# Nanobody design against archaeal Pcc1

The nanobody covers a face of the archaeal transcription factor Pcc1 formed by neighbouring β-strands and the loops at their ends. All structures and effects on binding described here are computed estimates, and none comes from an experiment.

Target sequence: MRNNMNKTILLTINIPFKDKKEMHNAFLALQPELNFKGRAKISLKENNESSSLTIYIEAKDLASLHAAVGSQLRALKVITGVQNFSED

Starting nanobody: QVQLQESGGGLVMTGGSLRLSCAVSGRTFDISFVAWFRQAPGKEREFVSGMRLLTGTTYSADSVKDRFTISRDKTKNTVYLQMNSLKPEDTAVYYCAAAIFVPPDSVGKPSKYDYWGQGTQVTVSS

The predicted pose of the binder on its target:
């Protein structure tokens, strides 16, 4: 069963963290990147039981999906780099 | 951090129309999908219609798809359910619900919704 005008491209990314604290810090740090307008939307959901963060990306086309994924991966690379230095 | 307030319910004759409103406030940036559910006495809460806020893509239960239309007014952060050709079996409490995210195959599952309104009664009489 298909919806009328099936234009939404959906991508789900699940990122595990070592504990809830690191997951929550990443959740907060990614908030500014959620300000896509128009052609893509990024949503975040914390999974406290598994200490994992789920990133949902909705996009109207592949170019917008690519841009949204790129922004999230760049932000995650910075976040995980800071967490590794902060461990000590 | 999202609040939902339904309005527009009431008593209407069979064949009549009503428009329900769901005012969405708070951190509205955090949600991606808004839906209407309904619950008749003694029955489980069932999906009626929903909308993806980015694309405007709509989903509707087969029992209402020819009679009910979901829409929104972006400027007022309000989602509507236009109900036409109402039948006595449409009598229920109607709930507005919002989700951070819901996949297409789960739009009808109440457990996937993060925020709920208090409900508005719709009664369709003969």
């Amino acid at each position: 069963m298909r919806n009328n005008m099936n234009k939404t491209i959906l991508l789900t990314i699940n990122i595990p963290f070592k504990d809830k604290k690191e997951m929550h810090n990443a959740f907060l740090a990614l908030q500014p990147e959620l300000n896509f307008k128009g052609r893509a939307k990024i949503s975040l959901k914390e999974n406290n039981e598994s200490s994992s963060l789920t990133i949902y990306i909705e996009a109207k086309d592949l170019a917008s999906l690519h841009a949204a994924v790129g922004s999230q991966l760049r932000a995650l690379k910075v976040i995980t780099g800071v967490q590794n230095f902060s461990e000590d | 951090q999202v609040q939902l307030q339904e309005s527009g319910g009431g008593l209407v004759m069979t064949g009549g129309s009503l428009r329900l409103s769901c005012a969405v406030s708070g951190r509205t940036f955090d949600i991606s999908f808004v839906a209407w559910f309904r619950q008749a006495p003694g029955k489980e809460r069932e999906f009626v219609s929903g909308m993806r806020l980015l694309t405007g893509t709509t989903y509707s239960a087969d029992s209402v798809k020819d009679r009910f239309t979901i829409s929104r007014d972006k400027t007022k952060n309000t989602v509507y359910l236009q109900m036409n050709s109402l039948k006595p079996e449409d009598t229920a409490v109607y709930y507005c619900a919002a989700a951070i995210f819901v996949p297409p195959d789960s739009v009808g599952k109440p457990s996937k919704y993060d925020y709920w309104g208090q409900g508005t009664q719709v009664t369709v009489s003969s």

Numbering runs sequentially along each chain, without an antibody scheme. Mutations are always in the binder, and each step is compared with the template, the best design up to that point.

At the start, the binder's CDR1 contacts target Lys41 and Glu58. In CDR2, Arg52 forms a salt bridge with Glu58, and Leu54 lies against the target's Arg39–Lys41 stretch. CDR3 covers target Leu10 and Tyr56, and its Asp114 pairs with Lys45.

Step 1. Tyrosine 59 to phenylalanine (CDR2), with phenylalanine 101 to tyrosine and proline 104 to arginine (CDR3), gives a large predicted loss. No reliable binding position emerges. Tyr59 originally touches target Asn3, while Phe101 and Pro104 both rest on Leu10, a nonpolar spot that may tolerate added polarity poorly.

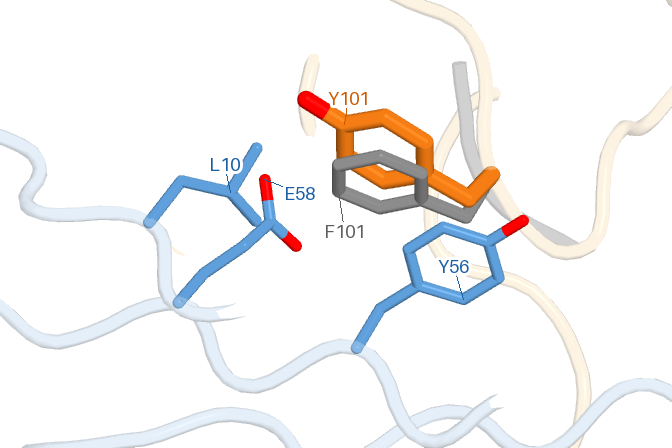
Phenylalanine 101 to tyrosine near Leu10, Tyr56 and Glu58, with the old side chain gray, the new one orange and target residues blue. These views use one predicted model apiece and draw its polar contacts as dashes; some don't hold up in repeat predictions, and the text doesn't count them.

Step 2. Leucine 54 to phenylalanine (CDR2), phenylalanine 101 to isoleucine and proline 103 to leucine (CDR3) bring a predicted gain and become the template. Phe54 keeps the leucine's contacts and adds target Gly38. Ile101 leaves target Leu10 and Glu58 for Ser43, Lys45 and Thr54, keeping Tyr56, while Leu103 newly reaches Thr12 and Tyr56. The binder's Arg52 trades its salt bridge for a hydrogen bond to Tyr56 and contact with Leu10. Broader nonpolar coverage may explain the gain, though no single mutation can be credited.

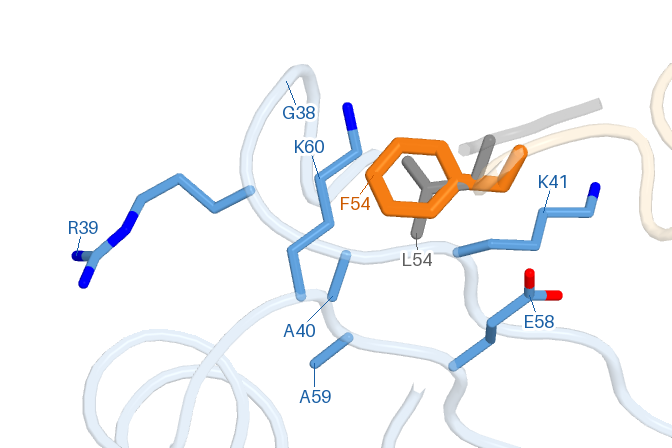
Leucine 54 to phenylalanine beside target Gly38–Lys41 and Glu58–Lys60.

Step 3. Arginine 52 to lysine and phenylalanine 54 to methionine, both in CDR2, cause a steep predicted loss, leaving the pose uncertain. Lysine keeps the charge but lacks the flat guanidinium end of Arg52, which lies among target Leu10, Tyr56 and Glu58. Methionine replaces a rigid ring with a flexible chain, so shape may matter at either position.

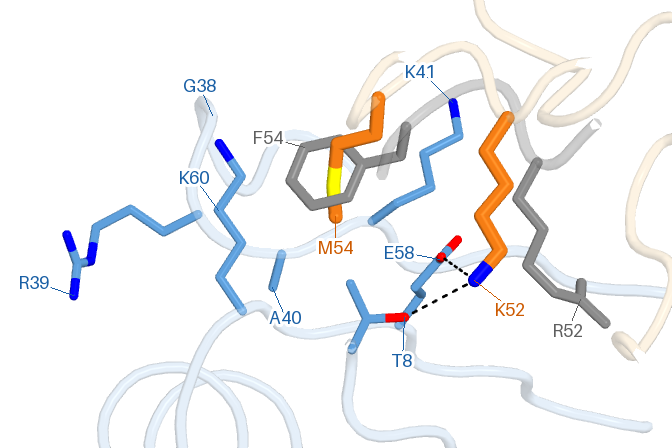
Phenylalanine 54 to methionine and arginine 52 to lysine near target Arg39–Lys41, Glu58 and Lys60.

Step 4. Aspartate 30 to serine (CDR1), threonine 57 to serine (CDR2) and aspartate 114 to proline (CDR3) produce a large predicted loss. The binder finds no dependable placement. In the template, Asp30 only grazes target Ser43 and Thr57 hydrogen-bonds to Thr8. Proline cannot form Asp114's salt bridge with target Lys45 and may distort the loop.

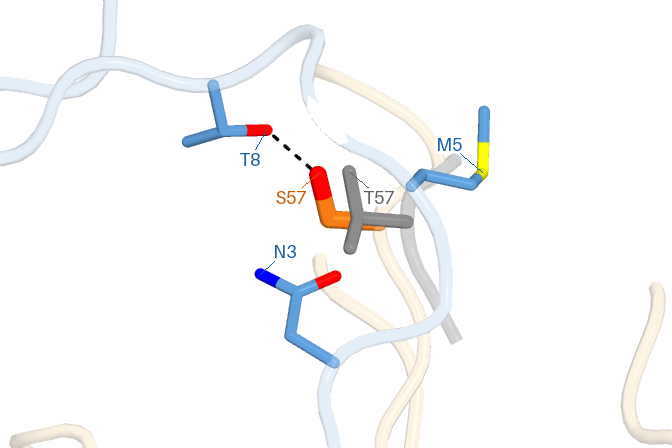
Threonine 57 to serine near target Asn3, Met5 and Thr8.

Step 5. Aspartate 30 to threonine and serine 32 to valine, both in CDR1, yield a predicted gain and are carried forward. Thr30 and the binder's Ile100 gain backbone hydrogen bonds to target Ser43. Val32 keeps the serine's contact with target Tyr56 and adds Lys41. Together they may seat the loop more closely.

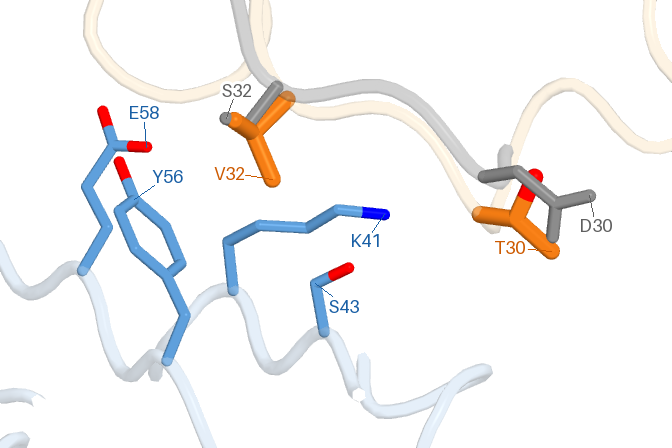
Serine 32 to valine and aspartate 30 to threonine near target Lys41, Ser43 and Tyr56.

Step 6. Arginine 27 to lysine and valine 32 to serine (CDR1), with threonine 55 to aspartate (CDR2), make a predicted gain and form the new template. Lys27 gives up a hydrogen bond to target Gln31, and Ser32 lets go of Lys41. Asp55 keeps the bond to target Thr8 but drops Glu58 and Lys60. The binder's Ile31 gains a backbone hydrogen bond to Lys41, and Phe54 extends to target Thr8 and Ala59, while its Thr30, Arg52 and Thr57 lose hydrogen bonds. These exchanges do not clearly explain the gain.

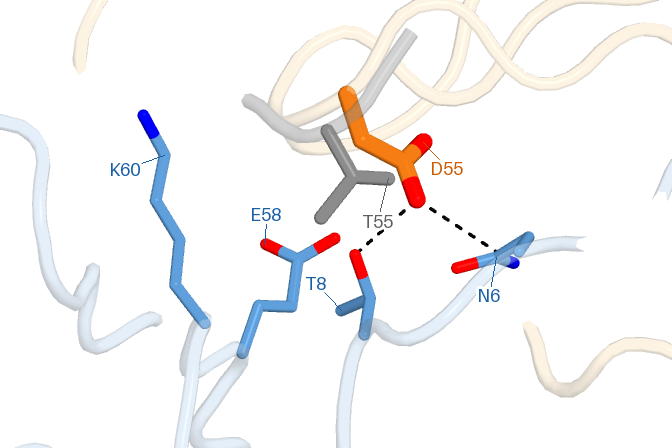
Threonine 55 to aspartate near target Asn6, Thr8, Glu58 and Lys60.

Step 7. A large predicted loss follows phenylalanine 29 to aspartate and isoleucine 31 to tyrosine (CDR1), with arginine 52 to asparagine (CDR2). The complex cannot be modelled with confidence. The CDR1 mutations might disturb the backbone that bonds to target Lys41, and asparagine is probably too short to span Leu10 and Glu58.

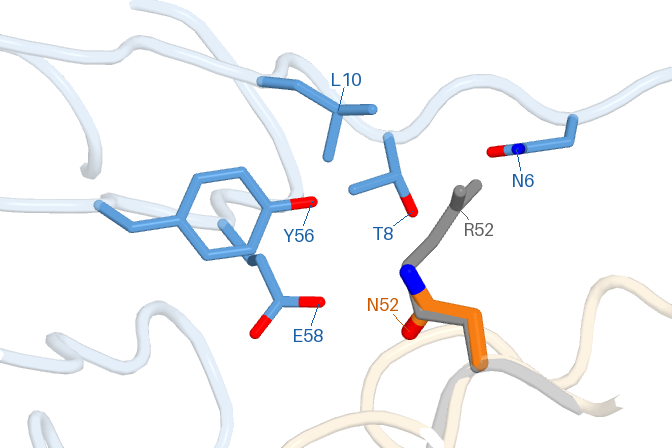
Arginine 52 to asparagine, overlaid on the template's pose, near target Leu10, Tyr56 and Glu58.

Step 8. Serine 32 to tyrosine (CDR1) and tyrosine 59 to leucine (CDR2) also give a heavy predicted loss, with no settled pose. Tyr59 has no stable contact in the template. Position 32 accepts serine or valine against target Tyr56, so a bulky ring may not fit there.

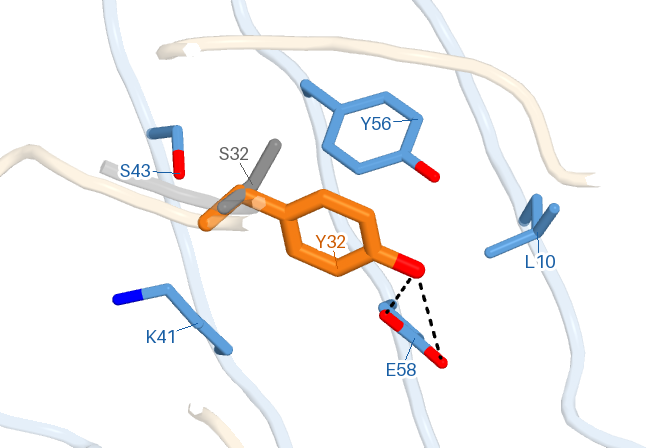
Serine 32 to tyrosine near target Lys41, Ser43 and Tyr56.

Step 9. With phenylalanine 29 to histidine (CDR1), plus aspartate 55 to lysine and tyrosine 59 to glycine (CDR2), the predicted loss is large. His29 keeps the backbone bond to target Lys41, but the binder's Ile31 loses its own, and Gly59 makes no lasting contact. Lys55 gives up the hydrogen bond to target Thr8 and merely brushes it and Lys7, whose like charge may repel it.

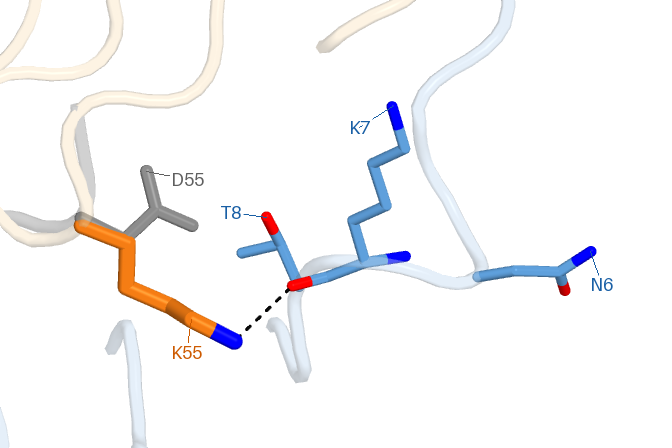
Aspartate 55 to lysine near target Asn6, Lys7 and Thr8.

Step 10. Lysine 27 to arginine and threonine 30 to asparagine (CDR1), with isoleucine 101 to phenylalanine (CDR3), lead to a marked predicted loss. Arg27 skims target Gln31, Asn30 bonds to the backbone of Leu44, and the binder's Arg52 regains its salt bridge. However, Phe101 returns to target Leu10 and Glu58, leaving Ser43, Lys45 and Thr54, while the binder's Ser32 and Leu103 lose Tyr56. The ring may crowd out these neighbours.

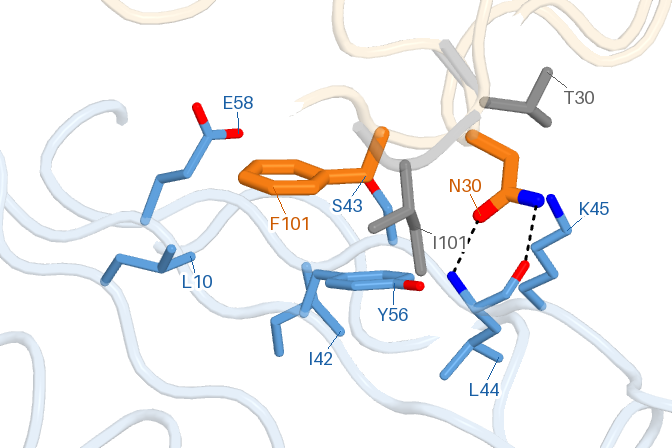
Isoleucine 101 to phenylalanine and threonine 30 to asparagine near target Leu10, Ser43–Lys45 and Tyr56.

Step 11. Threonine 30 to asparagine (CDR1) and phenylalanine 54 to leucine (CDR2) amount to a large predicted loss. Asn30 adds hydrogen bonds to target Ser43 and Leu44, but Leu54 no longer reaches Thr8, Arg39 or Lys41. The smaller side chain may underfill this site, although asparagine could share responsibility.

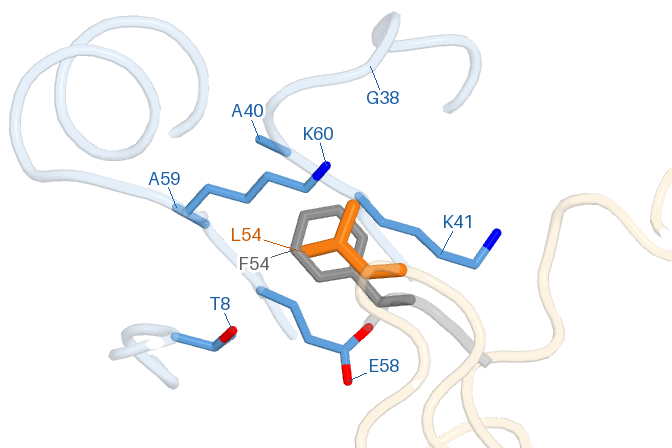
Phenylalanine 54 to leucine among target Thr8, Ala40, Lys41 and Glu58–Lys60.

Step 12. Isoleucine 100 to tyrosine and leucine 103 to tyrosine, both in CDR3, result in a severe predicted loss. Tyr100 keeps target Lys45 and adds Tyr56, while Tyr103 leaves Tyr56 to touch Leu10 and hydrogen-bond to Thr12. The binder's Ile101 loses Ser43 and Lys45, suggesting that the rings displace it.

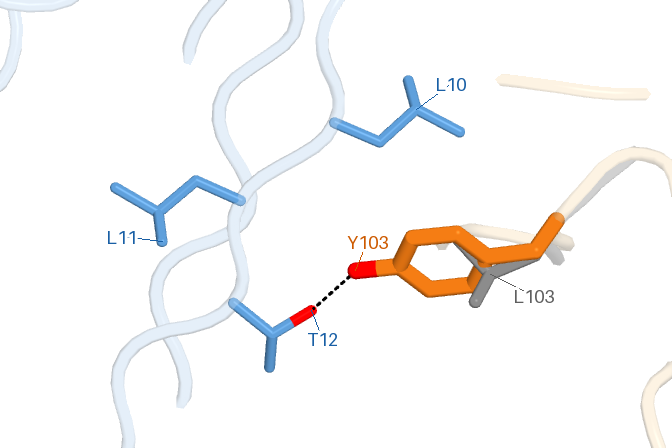
Leucine 103 to tyrosine near target Leu10–Thr12, with the old binder overlaid on the new pose.

Step 13. For arginine 52 to proline (CDR2) and isoleucine 100 to lysine (CDR3), the result is a large predicted loss. No trustworthy pose is found. Proline probably cannot replace arginine's reach to target Leu10 and Glu58, and lysine would put a positive charge where isoleucine meets target Lys45.

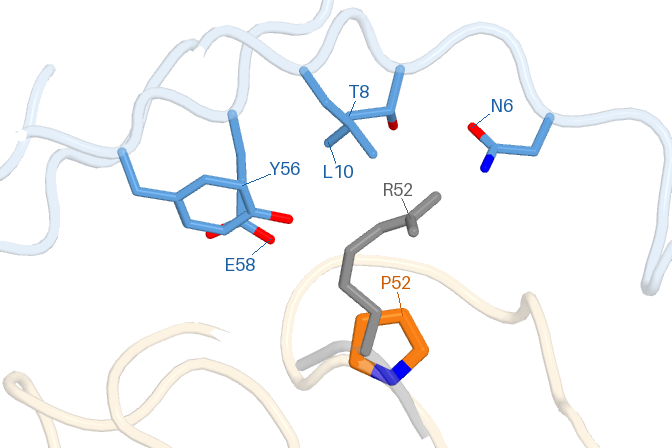
Arginine 52 to proline, overlaid on the template's pose, near target Leu10, Tyr56 and Glu58.

Step 14. Arginine 52 to serine (CDR2), with isoleucine 100 to valine and aspartate 114 to isoleucine (CDR3), brings a steep predicted loss. The binder's position is unresolved. Serine likely leaves a gap over target Leu10 and Glu58, while the CDR3 mutations shorten one partner of target Lys45 and remove the other's charge.

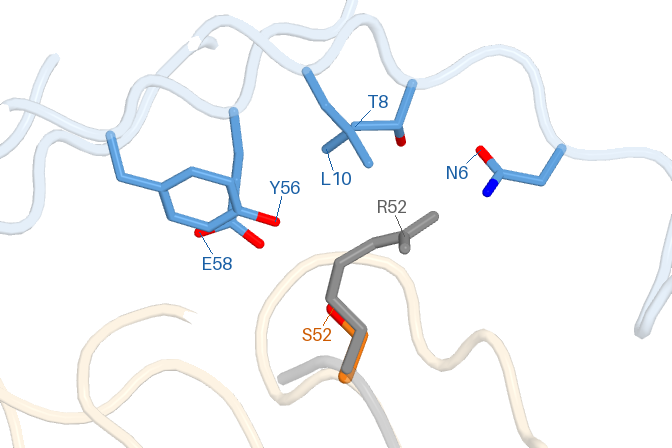
Arginine 52 to serine, overlaid on the template's pose, near target Leu10, Tyr56 and Glu58.

Step 15. Arginine 52 to histidine, phenylalanine 54 to arginine and aspartate 55 to glutamine, all in CDR2, give a large predicted loss and no credible pose. Histidine has less reach, and glutamine may not preserve the bond to target Thr8. Arg54 would sit among target Arg39, Lys41 and Lys60, where repulsion is plausible.

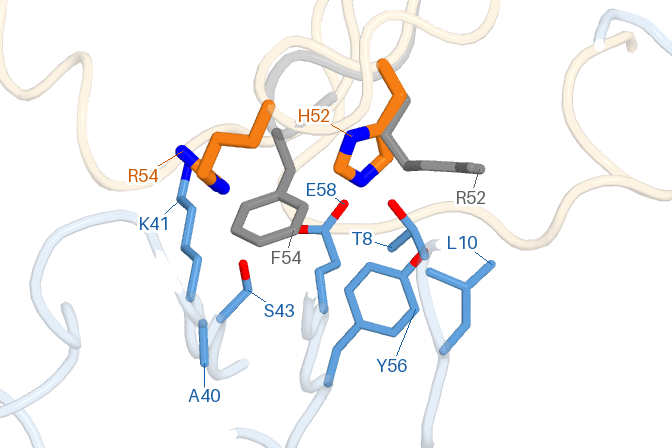
Phenylalanine 54 to arginine and arginine 52 to histidine, overlaid on the template's pose, near target Thr8, Leu10, Lys41 and Glu58.

Step 16. Tyrosine 59 to arginine (CDR2) and isoleucine 100 to leucine (CDR3) incur a heavy predicted loss. Position 59 stays out of steady contact, and Leu100 only skims target Ser43–Lys45, where isoleucine rests against Lys45. Altered branching may loosen the fit, but the contacts hardly explain so large an effect.

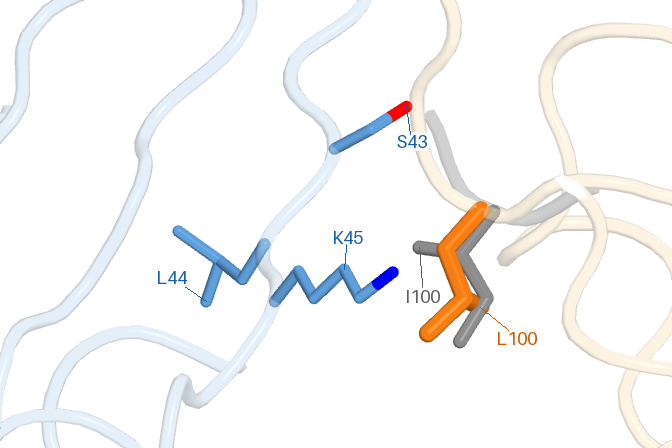
Isoleucine 100 to leucine beside target Ser43, Leu44 and Lys45.

Step 17. Threonine 58 to arginine (CDR2), with isoleucine 100 to tryptophan and isoleucine 101 to glutamate (CDR3), ends in a large predicted loss. No convincing arrangement emerges. Thr58 has no regular target partner in the template. Tryptophan may be too bulky beside target Lys45, and glutamate would put charge into the close contact with Thr54 and Tyr56.

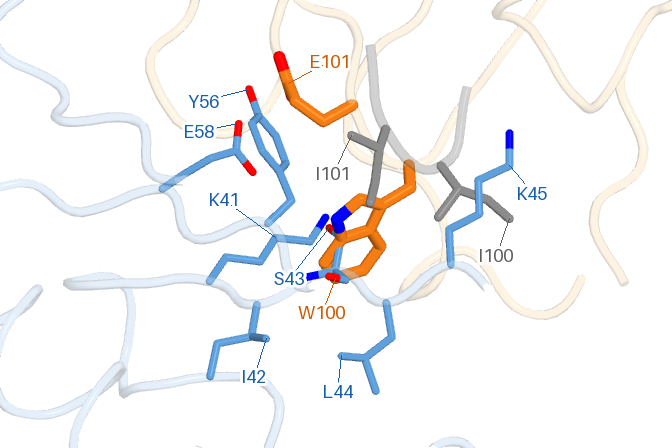
Isoleucine 100 to tryptophan and isoleucine 101 to glutamate, overlaid on the template's pose, near target Ser43–Lys45 and Tyr56.

The best design is the template from step 6, a large predicted gain over the start, with a confidently modelled interface. It differs from the starting nanobody at Lys27, Thr30, Phe54, Asp55, Ile101 and Leu103.

Final nanobody: QVQLQESGGGLVMTGGSLRLSCAVSGKTFTISFVAWFRQAPGKEREFVSGMRLFDGTTYSADSVKDRFTISRDKTKNTVYLQMNSLKPEDTAVYYCAAAIIVLPDSVGKPSKYDYWGQGTQVTVSS

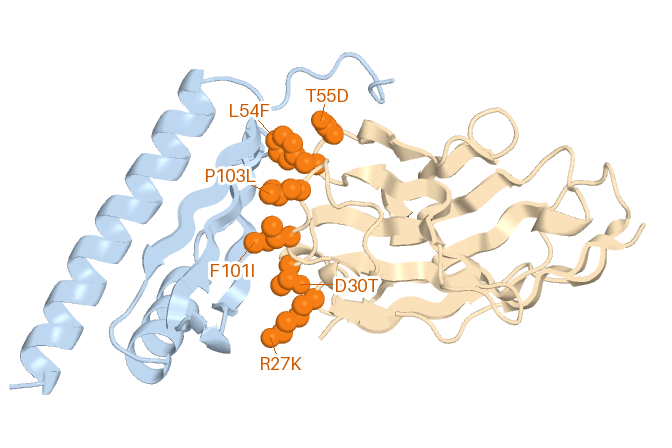
The whole final complex, with the target pale blue, the binder pale orange and side chains that differ from the start as orange spheres.

## What the target wants

Because the mutations come in groups, preferences at single positions are inferences. In CDR2, the predictions favor phenylalanine at 54, between the target's Arg39–Lys41 and Glu58–Lys60 stretches, and a short hydrogen-bonding residue at 55 facing Thr8. They also favor arginine at 52 over target Leu10 and Glu58: every variant replacing it lacks a reliable pose.

In CDR3, they favor aliphatic side chains, with Ile100, Ile101 and Leu103 covering the area around target Lys45 and Tyr56, and Pro104 on Leu10. Asp114 supplies the negative charge for Lys45. In CDR1, they favor backbone hydrogen bonds from positions 29 and 31 to target Lys41, and a small residue at 32.

The predictions argue against aromatic rings at binder positions 32, 100, 101 and 103, and against positive charge at 54, 55 or 100. Variants replacing Tyr59 also fare poorly, for reasons its contacts do not reveal.